Our target is a TlpA family protein disulfide reductase from Cytophagales.

Target sequence: MIKPATLFLATFLLTVMSYAQVASDLPAMHVTGLDGKNFSVKSLKGKTVVVMFQPDCDHCQREATQIQENIAAFKPYQLYFITTATSAEIKKFAAEYKLNTYANVHFGTTTLGDILGTYGPIETPSLYIYNADGRLVKKFNGEANIHVVKKHL

Starting binder: QEPSQEEFRRAVARVEDLFRRGPTLEEALEVFERIRGEISARGARSIMSFYRRELRKLEAAEQ

Computed backbone of the complex, before any changes:
């Protein structure tokens, strides 16, 4: 027969564990993929890297080259490149930087208001690394050294 | 201090409307200076980072 105090403690521990598994650091930001389908960044599963970029940004172009040259280090991750540019501009960028050939690399577009309303004042490029539990591991505001980025993958 | 989400959205909407109309370089710089004063230098730079090429095109047109 379980004592009332023992049942209360077990219930409390269950509740505490539930709170410890609270929602991920991935934001509720809606993005339109190249297939025209909308998704929420919060719904992404597994290890995730989010890259905010603009196709015509020199620093973004350099970081895209570095990511492509080091794509093996990102293999455990799903990479989401997010911009305010059009689907046509994104397709041109993805092809030019050879990022359209990897199954783990995805592109999408949203509004600037959604990006800055979600992430605050950032510059392009910005890179966010989330672990499999959706917790933010590291963020980079502005162009990052790829070898420093890799230390967090 | 960091601008609120609402402050950012209003500033972004102003810049989006500006570039939709096709500004002169002077008009664009005036809007960004106003945003710098109203929210912050960091906030204005953040918005500007999404318009670097547009601003370069306006600079080239002034030559």
């Amino acid at each position: 027969m379980i004592k009332p105090a023992t049942l209360f403690l077990a219930t409390f521990l269950l509740t505490v564990m539930s709170y410890a598994q609270v929602a991920s650091d991935l934001p509720a930001m809606h993005v339109t993929g190249l297939d025209g389908k909308n998704f929420s960044v919060k719904s992404l599963k597994g290890k995730t890297v989010v890259v905010m970029f603009q196709p015509d940004c020199d620093h973004c172009q350099r970081e895209a080259t570095q990511i492509q040259e080091n794509i093996a280090a990102f293999k455990p991750y799903q990479l989401y490149f997010i911009t305010t540019a059009t689907s046509a501009e994104i397709k041109k960028f993805a092809a030019e930087y050879k990022l359209n050939t990897y199954a783990n690399v995805h592109f999408g577009t949203t509004t600037l208001g959604d990006i800055l309303g979600t992430y605050g004042p950032i510059e392009t490029p910005s890179l966010y690394i989330y672990n499999a539990d959706g917790r933010l591991v590291k963020k980079f505001n502005g162009e990052a050294n790829i070898h420093v980025v890799k230390k967090h993958l | 201090q960091e601008p609120s989400q609402e402050e950012f959205r209003r500033a972004v909407a102003r810049v989006e409307d500006l570039f939709r109309r096709g500004p002169t370089l002077e008009e664009a710089l005036e809007v960004f200076e106003r945003i710098r004063g109203e929210i912050s230098a960091r906030g204005a730079r953040s918005i500007m980072s999404f318009y670097r090429r547009e601003l370069r095109k306006l600079e080239a047109a002034e030559q």

No affinity experiment lies behind any of this; the structures and the binding outcomes are all computed predictions.

## Mutant 1: S46->D

As for S46->D, the binder is predicted to end up binding far worse than the reference, our best design so far, which for now is the starting one. S46, in the binder's third helix, rests against the target's P121 and hydrogen-bonds to the backbone of its I122. With aspartate, the complex can no longer be modelled reliably. A small, neutral hydroxyl fits well against a loop backbone, whereas a carboxylate would probably have to shed water without adequate compensation. We keep serine.

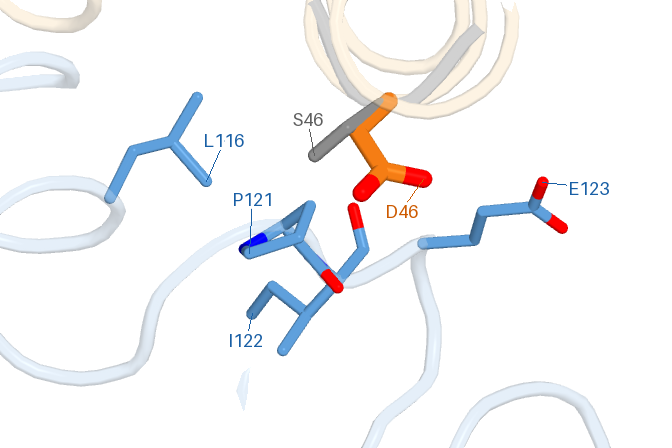
S46->D laid onto the reference pose near the target's L116, P121, I122 and E123, with the old side chain gray, the new one orange and target residues blue. Dashes in these pictures mark polar contacts in a single prediction; only those that persist from model to model count as bonds in the text.

## Mutant 2: E2->A

Relative to the reference, E2->A seems, in the prediction, to leave complex formation unaffected. E2 lies in the binder's N-terminal loop and leans on the target's P121, while alanine finds no lasting partner. Binder Q5 and R42 also lose their hydrogen bonds to the backbone of target G117 and P121, and binder R9 loses its salt bridge to target D114. These links appear dispensable. The mutation is not kept.

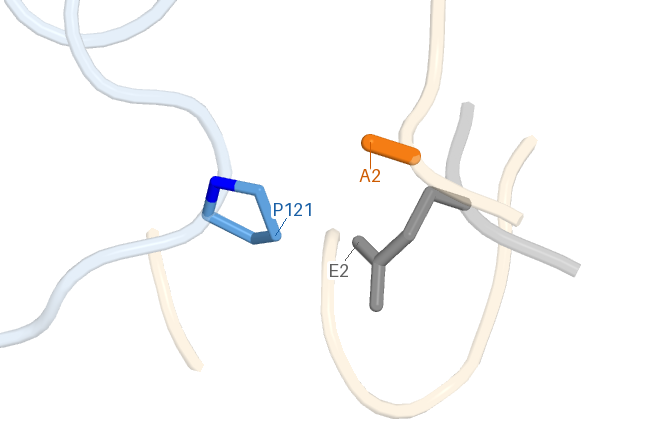
E2->A and the target's P121.

## Mutant 3: F50->R

The predicted effect of F50->R on binding is strongly unfavorable. From helix 3, the binder's F50 nestles against the target's Q54, L112, I115 and T124, and the arginine mutant has no trustworthy docked arrangement. The likely reason is that we have removed an aromatic ring from a partly hydrophobic site and asked that site to bury a charge. Phenylalanine stays.

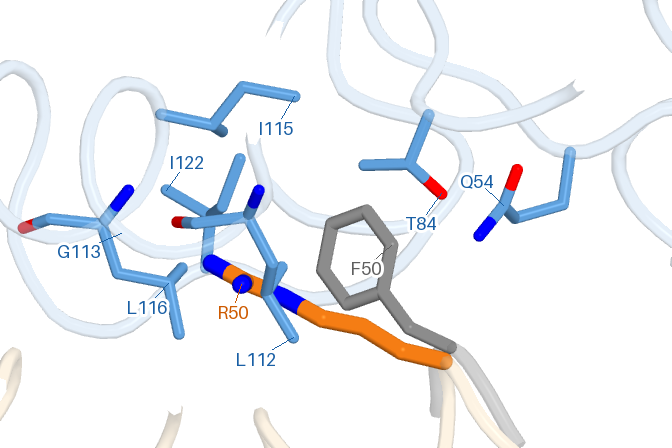
F50->R superimposed on the reference pose, with the target's Q54, T84, L112, G113, I115, L116 and I122.

## Mutant 4: S49->N

The binder with S49->N is predicted to be a hit comparable to the reference. Serine, on binder helix 3, lies against the target's E123, and asparagine only grazes it. Loosening this contact costs nothing apparent, which suggests that the position contributes little. We stay with the reference.

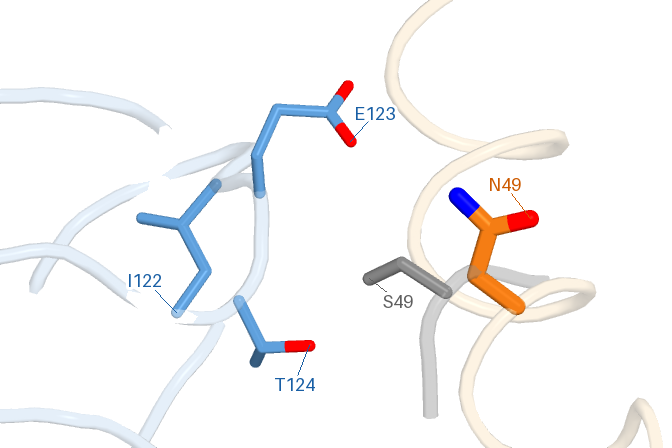
S49->N beside the target's I122, E123 and T124.

## Mutant 5: V12->F

With V12->F, affinity for the target is expected to fall sharply. V12, in the binder's first helix, sits against the target's helical residues L112 and G113. Phenylalanine leaves us without a dependable model of the complex. Both side chains are hydrophobic, so size is the probable trouble: valine lets the helices approach closely, and a ring may hold them apart. We retain valine.

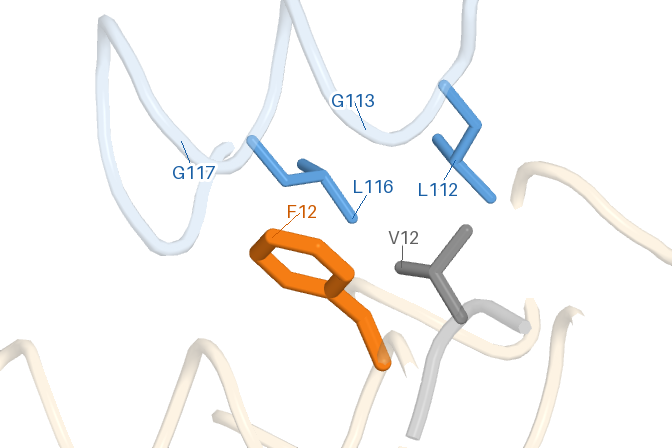
V12->F with the target's L112, G113, L116 and G117.

## Mutant 6: V31->L

The V31->L mutant shows essentially unchanged predicted binding. This position is in the binder's second helix, and neither residue maintains contact with the target. The extra carbon seems to be tolerated without benefit, so the reference stands.

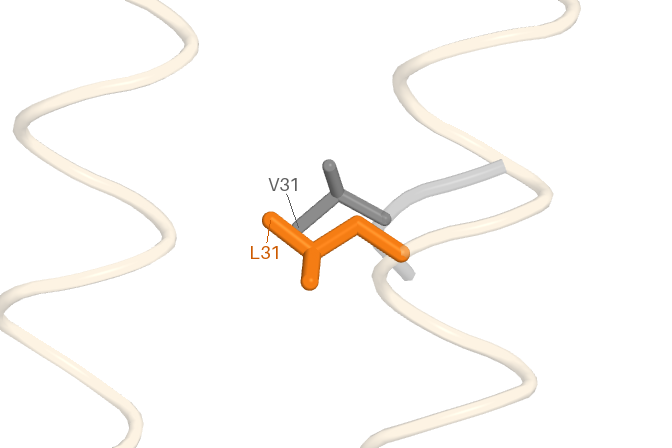
V31->L, with no target residue close enough to draw.

## Mutant 7: E2->T

As for E2->T, the binder ends up binding better in the prediction, and this becomes our reference. Like alanine earlier, threonine gives up the N-terminal loop's contact with target P121. Along binder helix 1, Q5 lets go of target G117 and R9 of target D114. Further down that helix, V12 now reaches the target's L116, and E16 both lies against the target's L112 and hydrogen-bonds to its backbone.

Removing the glutamate cannot be the whole explanation, since alanine does that too. The gain may come from helix 1 settling differently on the target, though the contacts don't tell us how threonine would bring that about.

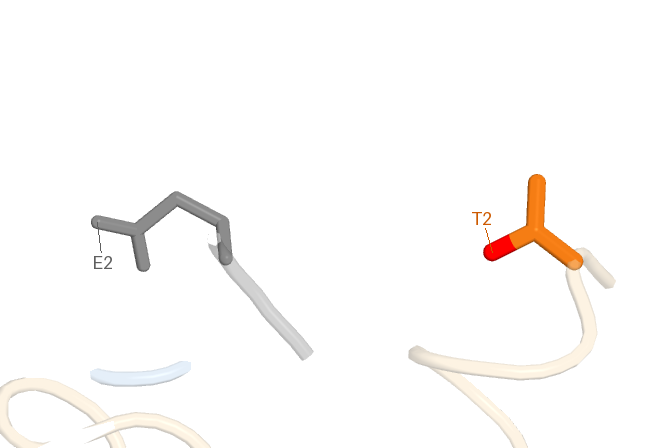
E2->T with the old binder laid onto the new pose, and no target residue near enough to show.

## Mutant 8: A41->P

Relative to the reference, A41->P is predicted to leave complex formation much as it is. Binder position 41 is near the start of helix 3 and has no persistent target contact in either form. Proline usually disrupts helices but is often accepted in their first turn, which may explain the tolerance. We don't carry it forward.

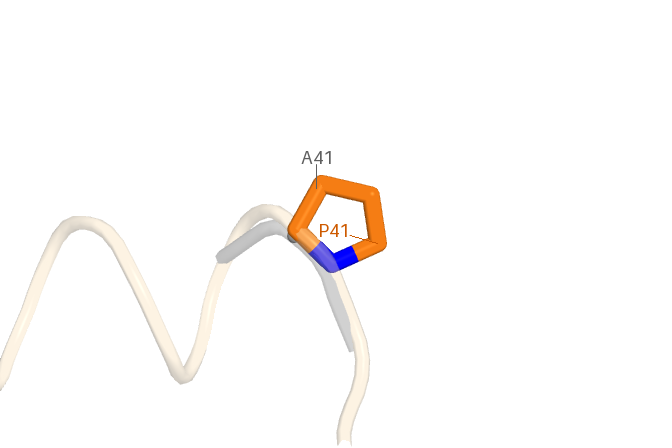
A41->P, with no target residue within drawing range.

## Mutant 9: I47->V

The computed effect of I47->V on binding is highly unfavorable. Isoleucine, on binder helix 3, only brushes the target's L112 and L116, and valine actually sits against L116. The binder's Q5 and R9 even regain their links to target G117 and D114. However, binder V12 loses target L116, binder E16 no longer leans on target L112, and the backbone of binder F50 loses its hydrogen bond to target Q54.

Much of the rearrangement seen with E2->T is thus reversed. Isoleucine's extra methyl group plausibly helps hold the binder's helices in position, so we leave it in place.

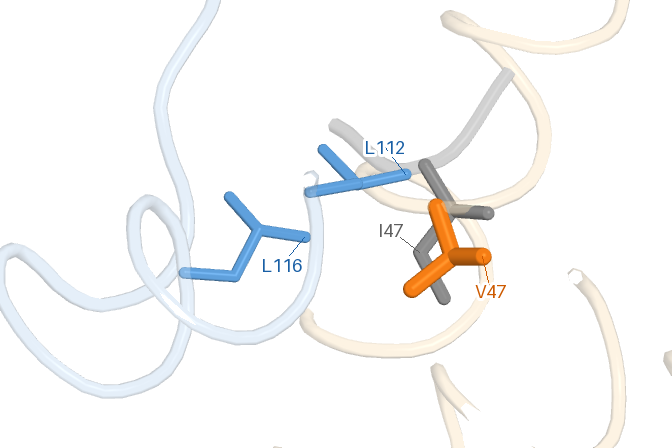
I47->V next to the target's L112 and L116.

## Mutant 10: Q5->E/G43->Q/S49->A/R53->M

The binder with Q5->E/G43->Q/S49->A/R53->M is a stronger predicted hit than the reference, and we adopt the whole set. Binder position 5, in helix 1, stays clear of the target before and after. On helix 3, G43 hardly reaches the target's P121, whereas glutamine rests on it. S49 lies against target E123, whereas alanine just skims target Q54 and T124. R53 forms salt bridges with target D56 and E89; methionine gives these up, lies against target P55 and D56, and hydrogen-bonds to D56 through its own backbone.

Meanwhile, binder F50 loses touch with target L116, and binder E54 comes close to the like-charged target E89. Better packing on the two target prolines may outweigh these costs, and replacing glycine may steady the helix, but we cannot credit any single mutation.

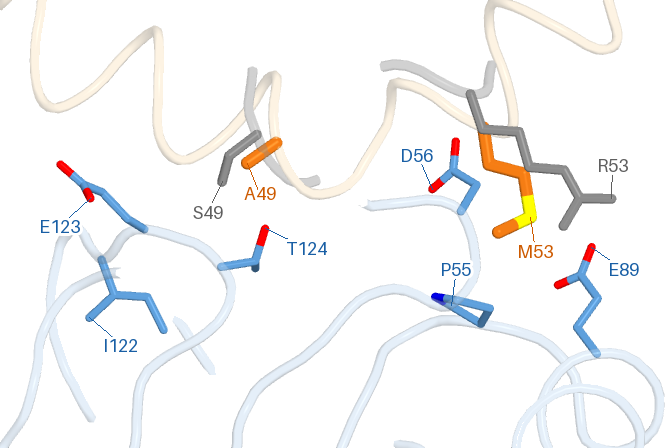
R53->M and S49->A with the target's P55, D56, E89, I122, E123 and T124.

## Mutant 11: F50->L

With F50->L, predicted affinity drops steeply. By now the binder's F50 contacts the target's Q54, T84, L112, I115, I122 and T124, with a backbone hydrogen bond to Q54. Leucine preserves much of this. It stops packing against T84 and T124, but reaches L116 and adds a backbone hydrogen bond to T84, while binder V15 picks up target L112.

Those contacts alone hardly explain so large a loss. Taken with the arginine result, it suggests that this site needs the broad, flat shape of the ring as well as its hydrophobicity. We keep F50.

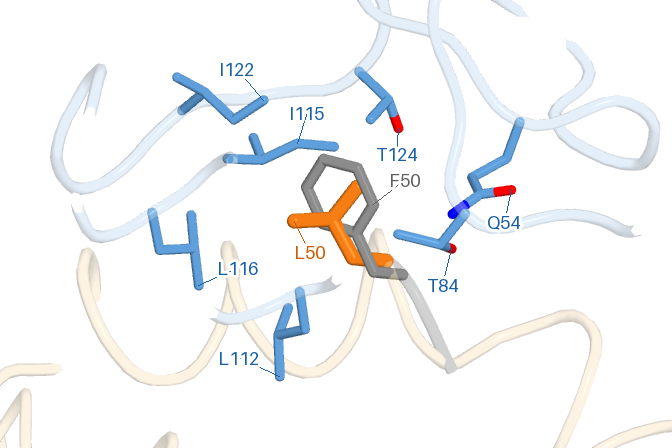
F50->L among the target's Q54, T84, L112, I115, L116, I122 and T124.

## Mutant 12: Y51->M

The Y51->M mutant shows better predicted binding and takes over as the reference. Tyrosine, on binder helix 3, touches the target's L112, while methionine has no steady partner there. Next door, binder F50 recovers target L116, and binder E54 moves away from the negative charge of target E89. Hydrogen bonds are lost between binder E16 and the backbone of target L112, and between the backbone of binder M53 and target D56. Perhaps a slimmer, more flexible neighbor lets F50 seat itself more fully.

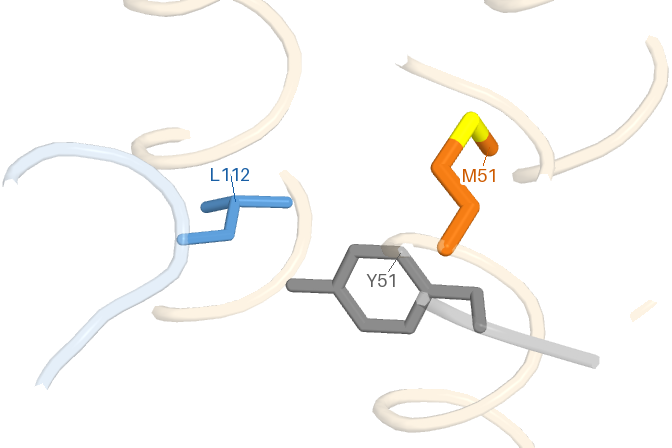
Y51->M and the target's L112.

## Mutant 13: A41->P

As for A41->P on this newer reference, the binder is modelled as binding about as well as before. Again, neither residue at the start of binder helix 3 engages the target, and alanine stays.

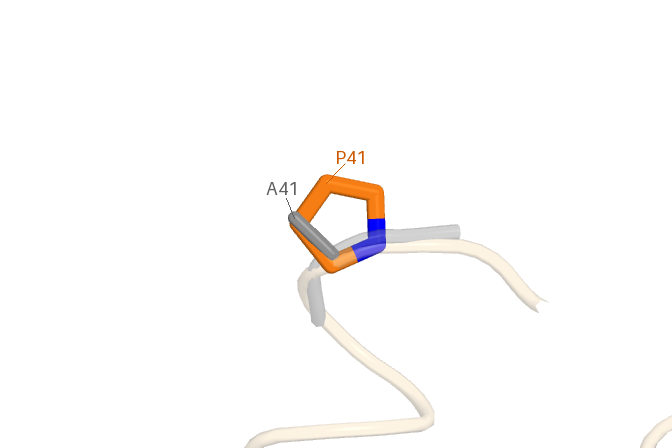
A41->P in the newer background, with no target residue close enough to appear.

## Mutant 14: V31->L

Relative to the current reference, V31->L seems to make no real difference to predicted complex formation. This spot on binder helix 2 remains out of steady contact with the target, with either side chain. We keep valine.

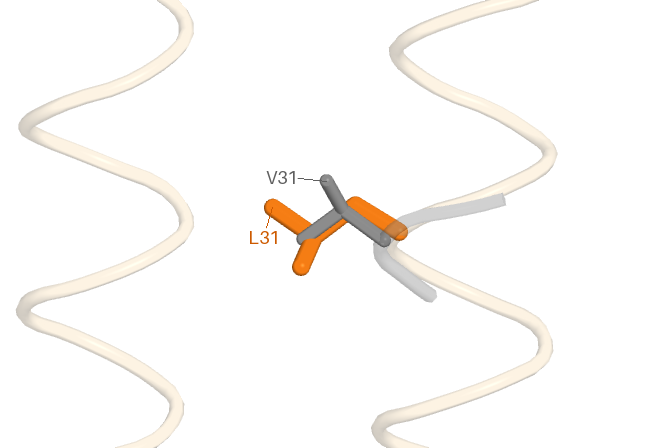
V31->L in the newer background, too far from the target for any of its residues to be drawn.

## Mutant 15: I35->L

The predicted effect of I35->L on binding is favorable, and it enters the reference. Neither residue at this position in binder helix 2 holds a contact with the target. Elsewhere, binder M51 now rests on target L112, although binder E54 is again near the like charge of target E89. Leucine generally suits helices better than isoleucine does, and it may adjust the binder's internal packing so that M51 is better placed. Any such effect is indirect.

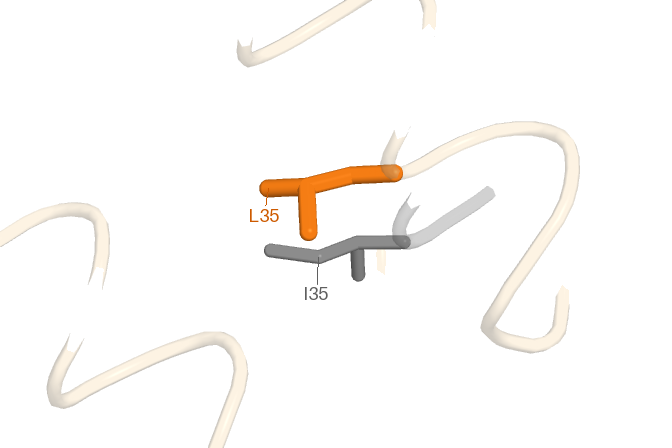
I35->L, with no target residue nearby to draw.

## Mutant 16: R56->H

The binder with R56->H is predicted to be about as good a hit as the reference. The binder's R56, on helix 3, forms a salt bridge with the target's D56, which the shorter, mostly neutral histidine scarcely reaches. Binder R52 steps in with its own salt bridge and a hydrogen bond to the backbone of that aspartate, which may offset the loss. The mutation is not retained.

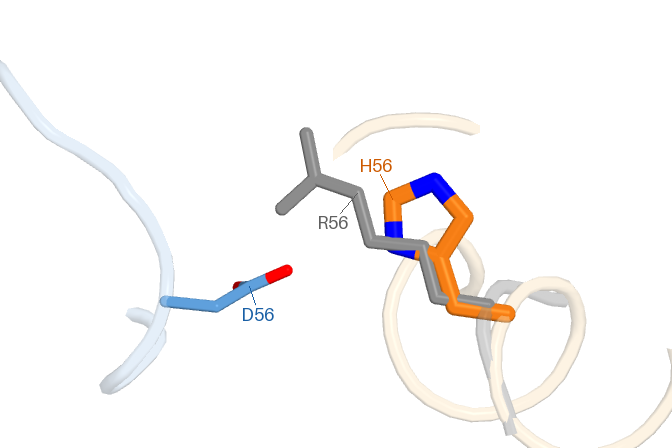
The binder's R56->H and the target's D56.

## The design and its target

Our best design carries E2->T/Q5->E/I35->L/G43->Q/S49->A/Y51->M/R53->M. It is predicted to bind far better than the starting binder, and its interface is modelled with confidence.

Final binder: QTPSEEEFRRAVARVEDLFRRGPTLEEALEVFERLRGEISARQARSIMAFMRMELRKLEAAEQ

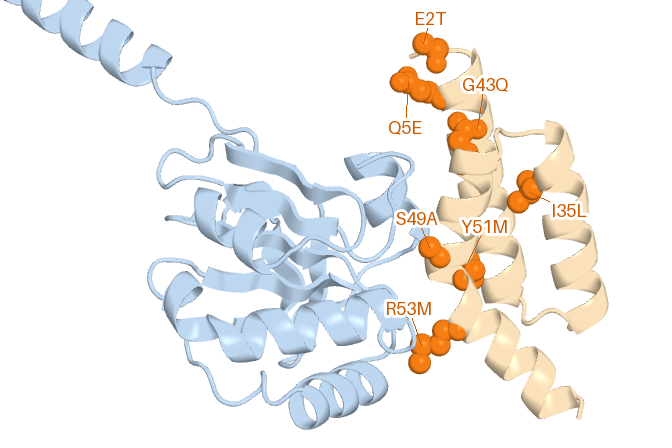
The whole final complex, with the target pale blue, the binder pale orange and the side chains that differ from the start as orange spheres.

So what does this target want? The predictions favor covering its hydrophobic patch of L112, I115, L116 and I122 with well-fitting nonpolar side chains. On the binder, that means phenylalanine at 50, a compact valine at 12 and isoleucine at 47 in support. Methionine is preferred to tyrosine at 51, and leucine to isoleucine at 35, away from the interface. Binder F8 and V15 extend the nonpolar surface, though neither is tested by mutation.

Against the target's P121 and I122, the predictions favor a small, neutral hydrogen-bonding residue, binder S46, with R42 and Q43 alongside. At the rim, binder E16 hydrogen-bonds to target T111 and the backbone of G113, and binder M53 lies over target P55, D56 and E89. Binder R56 and K57 pair with target D56 and E89, but individual salt bridges appear replaceable.

What the predictions tell us to avoid on the binder is charge at 46 or 50, bulk at 12, and trimming the side chain at 47 or 50, even when the substitution looks conservative.